# Side-chain replacements in a minibinder against a Schistosoma WD-repeat protein

The binder covers a surface of strands and loops toward the N-terminus of its target, a WD-repeat domain-containing protein from Schistosoma. Leucine, valine and aromatic side chains lie here among charged residues and exposed backbone groups. The 94-residue minibinder meets them mainly with its own strands.

Target sequence: MAPLTTTVDQYKLSSLPTDGVTAVRFQPGKAAPQFLVASSWDCTVRIYDVASGSQRLFYQHSTPVLDTAFSDTVHVVSGSLDGELKLFDCNTNQSKFCTIE

Starting binder: RFRRRRVSALFIARLPDGRPFVIVANEEVEDDDDDVRDFRIIHRIGGRNTVYEFELVADDDRRRYDLRARDSDDDDDVREVERILERFLEFLRR

Computed backbone of the complex, before any changes:
């Protein structure tokens, strides 16, 4: 058999955004990331488990989300079209409005 | 000015050594009649996120793909990403 198989694309994500994806970023750190975050024109920020492709968490903005990133291993920051900023805590599954300049 | 957006597709794929990367397929239509679809591959090397971006440009009856790496080490990883992308694009052609 082939010693090096490149069949790798079985990890379709389980809850795809319904409009264009604006940003995707992996969880930071030196180990393999456990999560990734995606922002979308459908006003959502979704957090996926990398190993399974399952959506674990999500939250919404009032307008399309234009960018998102992990601010550390357990927090996600996101910004939307109307200037709304949110900080999401993956441990508590809660988001707050931010006024970061 | 106006914006046109299309439904995106989102896949997680893995290099042969198990490192994950993400294929993002967005489609934006420009004013010319060519369809342009942006593909973004995001994977992690050495504890950092590395983004490969490439553009799907339709010419004649064939779609052409250009790979543009931003922070790539551009040797073996780029080749493996291109192989995976080709298989992904075969899936999309259906």

All structures and binding effects described here are computed and would have to be checked by experiment. Each mutant is built from the running best, initially the starting binder, and compared with it. Replacements always refer to the binder.

## R3M

Binder R3 lies in a loop and only grazes target W41. One would expect the R3M mutant to bind about as tightly as the running best. Methionine finds no lasting contact, and the arginine probably had little to lose in this pose. The replacement is not kept.

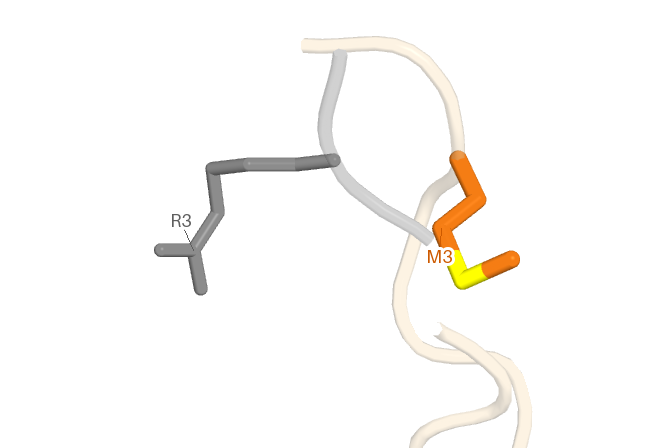
R3M, with the old binder laid onto the new pose and no target residue near enough to draw; close-ups show old side chains gray, new ones orange and target residues blue. Throughout, dashed lines are the polar contacts of just the one model drawn; the text counts only contacts that most of the models share.

## A13W + P16R + E80D

Binder A13 in the first strand, P16 in the following loop and E80 in the helix all lack steady target contacts. When the mutant is modeled, the complex is destabilized. No reliable pose emerges, so contacts cannot show which replacement is responsible. The starting binder stands.

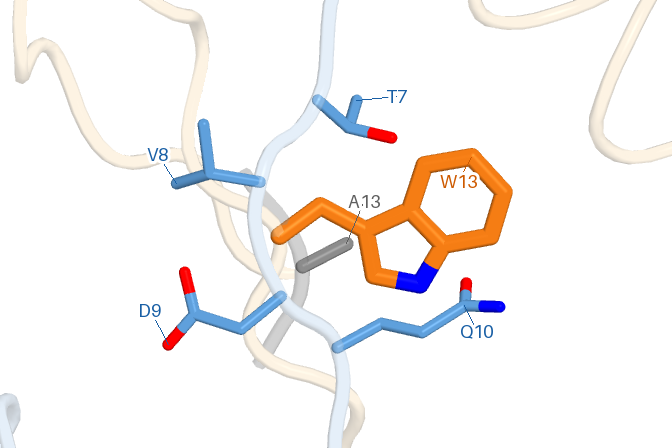
A13W beside target T7, V8, D9 and Q10.

## V22P

Binder V22, in the second strand, rests against target V24 and F26. With V22P, predicted binding weakens. The binder's placement becomes uncertain. Proline lacks an amide hydrogen and restricts the backbone, so it probably distorts the strand facing this hydrophobic patch. Valine stays.

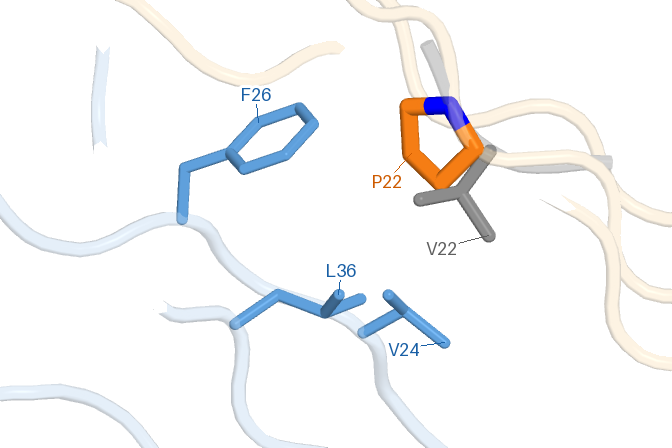
V22P with target V24, F26 and L36.

## R40I + R44Y + N49E

In the binder's third strand, R40 brushes target V21, while R44 hydrogen-bonds to the backbone of target Q27, G29 and A31. Binder N49, in the fourth strand, touches target F26 and bonds to its backbone. This mutant is expected to bind more weakly than the running best, and is discarded. It has no dependable pose. Tyrosine cannot reproduce arginine's spread of hydrogen-bond donors, a plausible cause, though the other replacements may contribute.

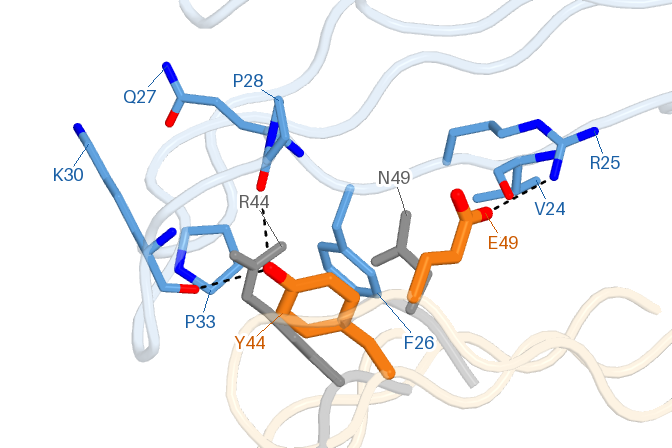
R44Y and N49E near the target's R25 to P28, K30 and P33.

## F11W + P16R

Binder F11, in the first strand, leans on target K12, while binder P16 has no steady partner. The modeled complex is essentially unaffected. Tryptophan lies against target Q10 instead, and arginine skims target P3 and T5, apparently an even exchange. Neither replacement is kept.

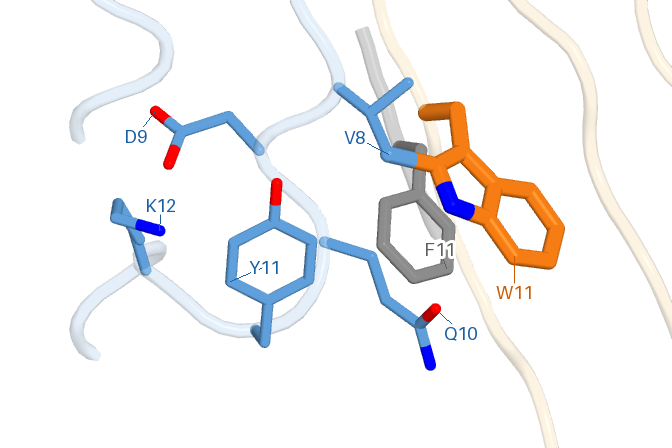
F11W alongside target V8 to K12.

## A9E + L10M + F11W

Along the binder's first strand, A9 makes no steady contact, L10 nestles against target L13, L16 and Y48, and F11 meets target K12. With these replacements, predicted binding improves, and the mutant becomes the running best.

Binder E9 forms a salt bridge with target K12, and W11 lies against target Y11 and K12. Binder M10 retains leucine's partners, adds target P17, V21 and A38, and pairs its backbone with target L13. Binder R3 also gains a salt bridge to target D19. Complementary charge and fuller packing may both help, but no replacement can be credited individually.

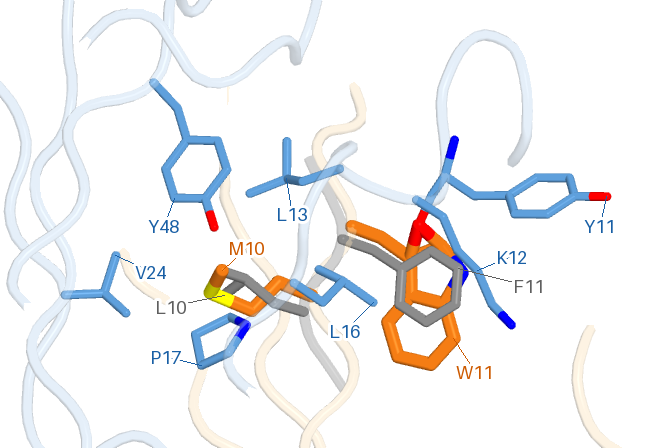
L10M and F11W among target Y11, K12, L13, L16, P17 and Y48.

## R40E

In the running best, binder R40 hydrogen-bonds to the backbone of target V21 and T22. One would expect the R40E mutant to bind about as tightly. Glutamate makes no steady contact, which suggests that those bonds are dispensable, perhaps because water readily substitutes for them. The running best is unchanged.

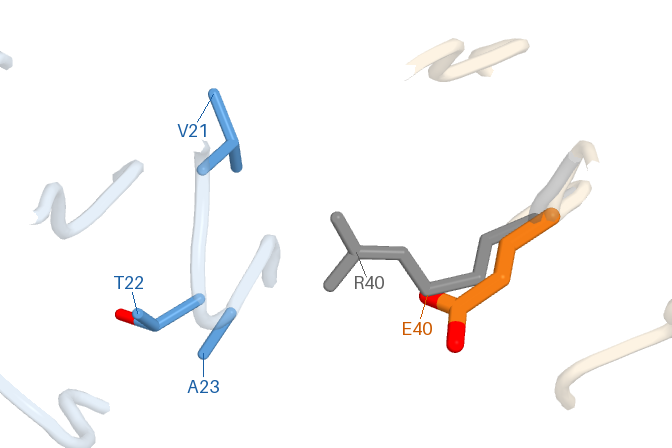
R40E near target V21, T22 and A23.

## S8K + F21Y + N49E

Binder S8, in the first strand, touches target V21 and bonds to its backbone. Binder F21, in the second, grazes target F26, while N49 contacts target R25 and F26. Modeling these replacements destabilizes the complex, and they are dropped.

Binder K8 loses serine's hydrogen bond and only brushes target L16, Y21 stays marginal, and E49 keeps asparagine's contacts. Binder M10 also parts from target V21 and Y48. Lysine may be too long for the serine's site, although its effect is not isolated.

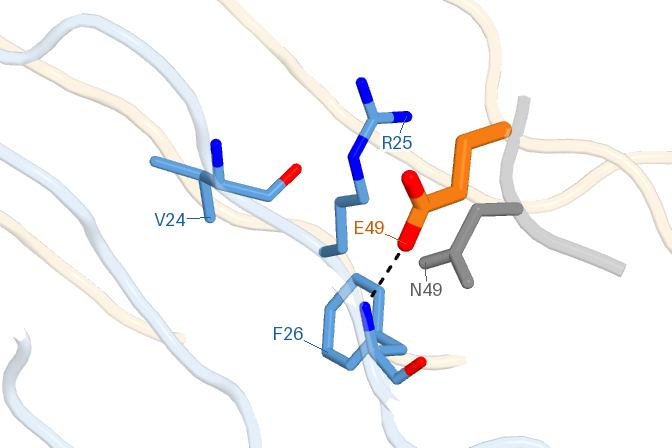
N49E beside target V24, R25 and F26.

## R3H + W11I + N49L

Binder R3 pairs with target D19 and rests on target W41. Binder W11 covers target Y11 and K12, and N49 bonds to the backbone of target F26. With these replacements, predicted binding weakens sharply, and the mutant is set aside. No trustworthy pose remains. Losing a positive charge, an aromatic face and a polar amide together may be more than the interface tolerates.

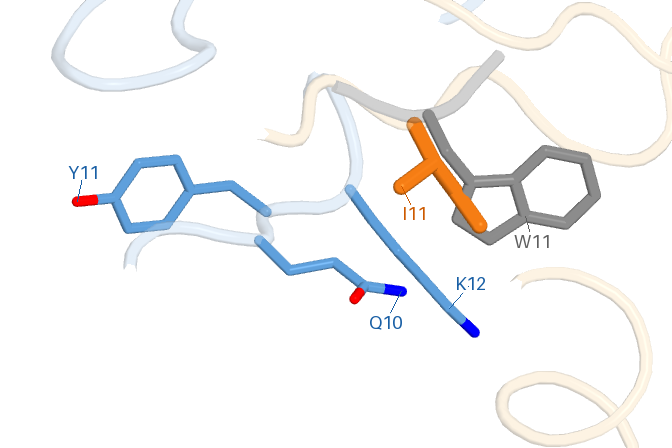
W11I with target Q10, Y11 and K12.

## R40L + I42Y

Binder R40 bonds to the target backbone at V21 and T22, and nearby I42 sits against target V24 and F26. This mutant is expected to bind about as tightly as the running best, which stays in place. Leucine has no steady partner, and tyrosine retains only target V24. Binder R4 takes over from R3 at target D19 and W41. Position 40 again appears tolerant.

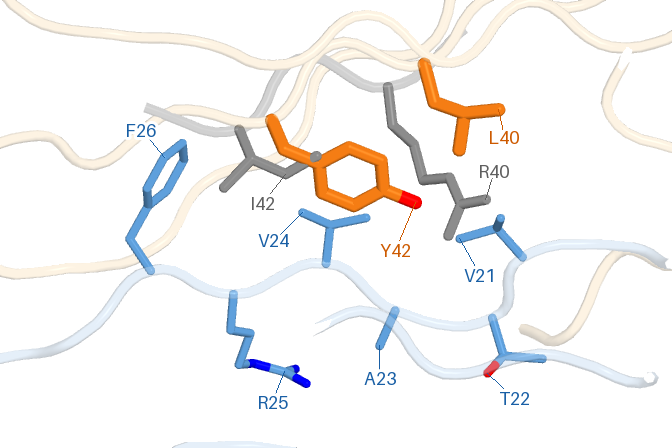
R40L and I42Y facing target V21 to F26.

## E9N + M10L

Binder E9 forms the salt bridge with target K12, and M10 fills the hydrophobic site around target L13 and L16. When the mutant is modeled, the complex is about as stable as before. Asparagine hydrogen-bonds to target K12, while leucine keeps the backbone pairing and touches target L13, L16 and P17. Neither the salt bridge nor methionine's longer reach seems essential, but E9 and M10 remain in the running best.

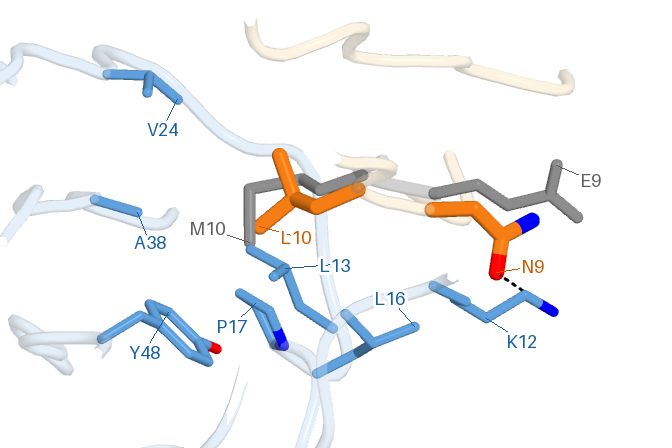
E9N and M10L among target K12, L13, L16, P17, A38 and Y48.

## N49E + R87T

Binder N49 lies against target R25 and F26, whereas R87, in the helix, now has no steady contact. With this pair, predicted binding weakens, and neither is retained. Glutamate keeps its bond to the backbone of target F26 but no longer nestles against that residue, and threonine just reaches target T5. Binder R3 loses its salt bridge. Every mutant containing N49E has fared worse, which casts suspicion on it, though it is never tested alone.

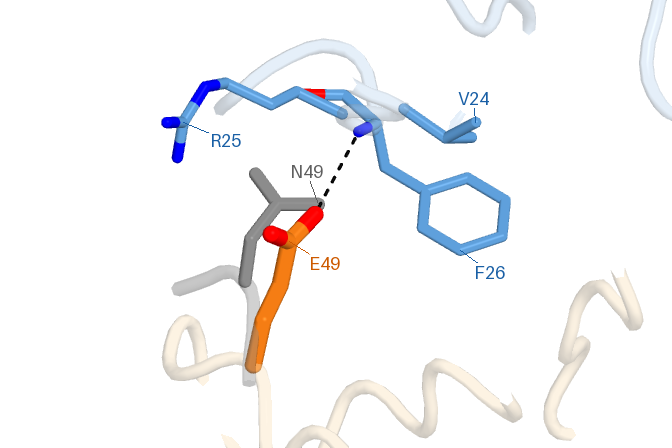
N49E next to target V24, R25 and F26.

## I12L + R14M + F91V

In the binder's first strand, I12 contacts target L13, L36 and V50, and R14 skims target T6, D9, V50 and A51. Binder F91, in the helix, has no steady partner. One would expect weaker binding from this mutant, and the running best stands.

Leucine shifts to target F26 and V50, and valine brushes target Q10. Binder L12 and M14 gain backbone bonds to target Y11 and D9, respectively. These apparently do not compensate, perhaps because isoleucine's branching better suits the strand and its hydrophobic site.

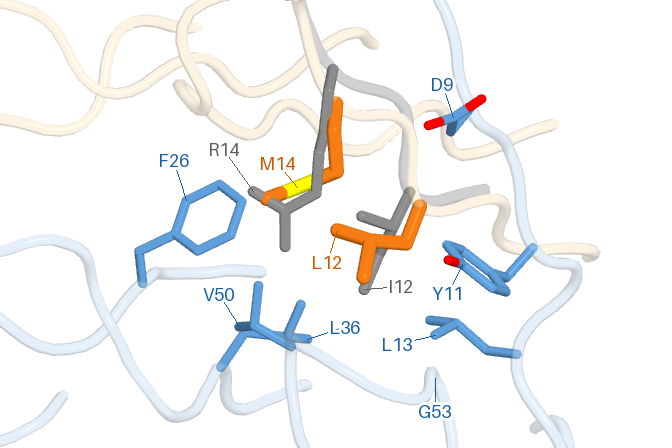
I12L and R14M with target D9, Y11, L13, F26, L36 and V50.

## I12E + R14I + N26L

Binder I12 occupies the hydrophobic site by target L13, L36 and V50. Binder R14 lightly touches target D9 and its surroundings, and N26, in the second strand, grazes target G20 and V21. The modeled complex is strongly destabilized, so the mutant is rejected. Its pose is unresolved. Burying glutamate among nonpolar side chains is a likely penalty, although the other replacements could add to it.

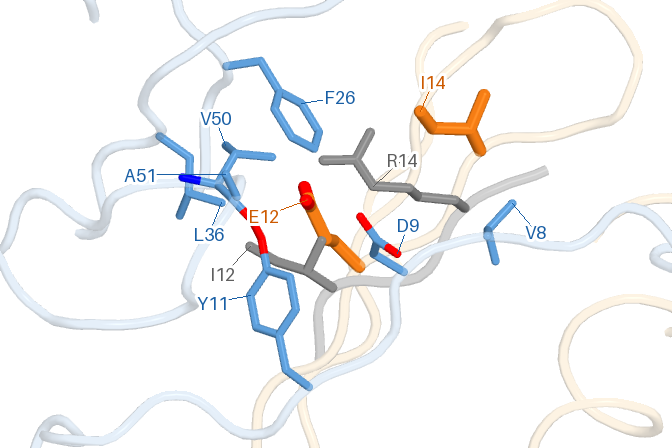
I12E and R14I near target D9, Y11, F26, L36 and V50.

## A13W + R40K

Binder A13 only just reaches target D9 and Q10, and R40 bonds to the backbone of target V21 and T22. With these replacements, predicted binding improves greatly, giving a new running best.

Tryptophan spreads over target T7 and Q10, lysine rests on target T22, and binder F91 now meets target Q10. Since position 40 has been tolerant, the added tryptophan surface is the likelier source, though this is not isolated. A13W fared worse earlier, with different companions and a different parent, so context seems to matter.

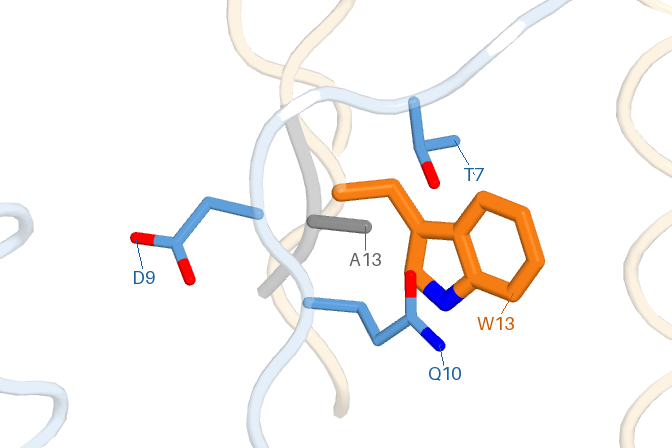
A13W against target T7, D9 and Q10.

## R5E + M10Y + L15A

Binder R5, in a loop, bonds to the backbone of target T18. Binder M10 fills its hydrophobic site, and L15 skims target T5 to V8. This mutant is expected to bind far more weakly than the running best, and is dropped. It cannot be placed with confidence. A rigid tyrosine may crowd a site that accepts leucine and methionine, and the new glutamate may be repelled by target D19.

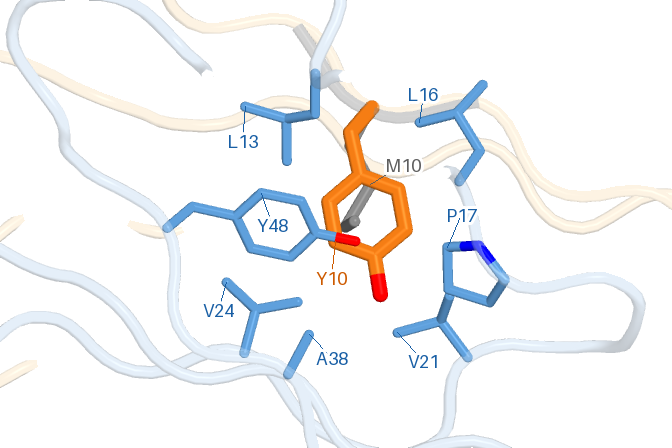
M10Y among target L13, L16, P17, V21, A38 and Y48.

## I42V

Binder I42 contacts target V24 and F26 from the third strand. When I42V is modeled, the complex is stabilized, and this mutant becomes the running best.

Valine retains only target V24, but binder I12 gains target F26 and binder V22 gains target L36. Trimming the side chain may let these neighbors settle more closely. Tyrosine was tolerated here alongside R40L, however, so size alone is not a sufficient explanation.

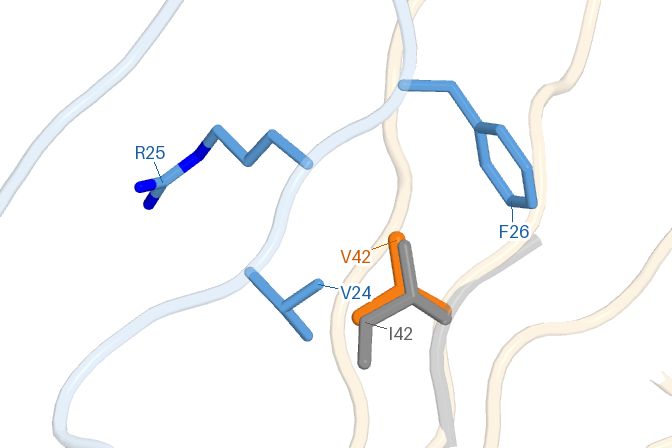
I42V beside target V24, R25 and F26.

## P16G + F21L

Binder P16 now rests on target T6 and V8, while F21 only grazes target F26. With these replacements, predicted binding weakens sharply, and both are discarded. Glycine keeps just a faint contact with target T6, and leucine remains marginal. Lost proline packing and a looser loop may be responsible, although arginine was tolerated at position 16 before that contact formed. F21 could also support the binder's own fold.

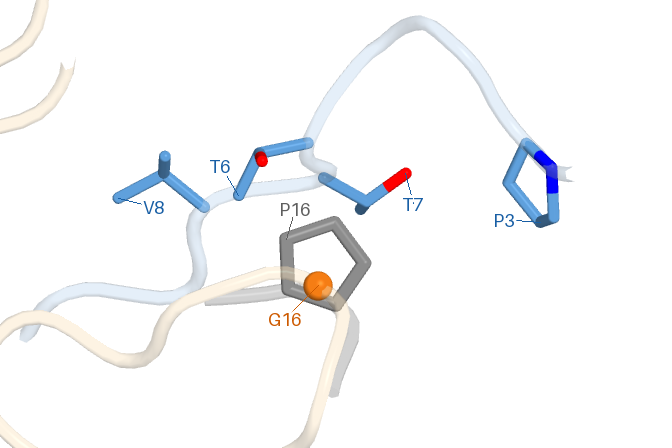
P16G near target P3, T6, T7 and V8.

## R14K + V51F

Binder R14 now pairs its backbone with target V8 and D9 and hydrogen-bonds to target Y11. Binder V51, in the fourth strand, brushes target V24 and R25. One would expect this mutant to bind far more weakly, and it is not kept.

Lysine preserves the bonds to target D9 and Y11 but loses that to V8, and phenylalanine merely skims target V24. Binder S8 and M10 lose their packing against target V21. The first strand may be shifting, but these changes do not clearly explain so large an effect.

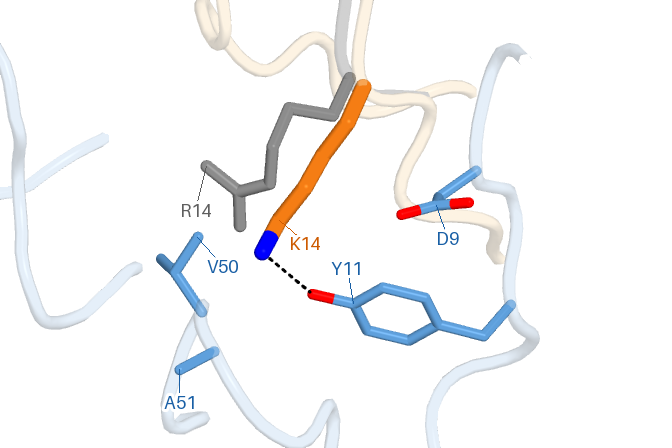
R14K with target D9, Y11, V50 and A51.

## The resulting design

The best design overall carries A9E + L10M + F11W + A13W + R40K + I42V. It is predicted to bind far better than the starting binder, with a confidently modeled interface.

Final binder: RFRRRRVSEMWIWRLPDGRPFVIVANEEVEDDDDDVRDFKIVHRIGGRNTVYEFELVADDDRRRYDLRARDSDDDDDVREVERILERFLEFLRR

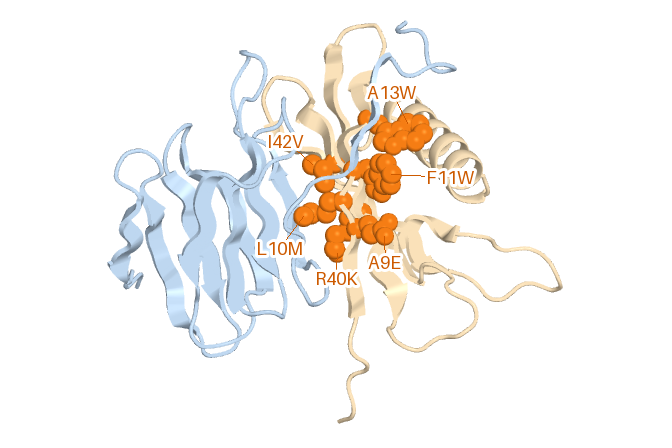
The whole final complex, with the target pale blue, the binder pale orange and side chains that differ from the start as orange spheres.

## What the target asks of a binder

The predictions favor a binder strand that pairs with the target backbone at V8, D9, Y11 and L13. Along that strand, they favor a small polar serine at binder position 8, glutamate or asparagine at 9 facing target K12, and methionine or leucine at 10 against target L13 and L16. The best model continues with tryptophan at 11, isoleucine at 12, tryptophan at 13 over target T7 and Q10, and arginine at 14, with proline at 16 in the adjoining loop.

The target's hydrophobic patch at V24 and F26 is best matched in the models by valines at binder positions 22 and 42. Beside it, binder R44 and N49 supply hydrogen bonds to the target backbone, while binder R3 offers a positive charge to target D19. Binder position 40 appears permissive.

The predictions disfavor proline at binder position 22. They also caution against charge at 12, a bulky ring at 10, lysine at 8, glycine at 16, and replacing R14, R44 or N49, although each of those warnings rests on mutants with several simultaneous replacements.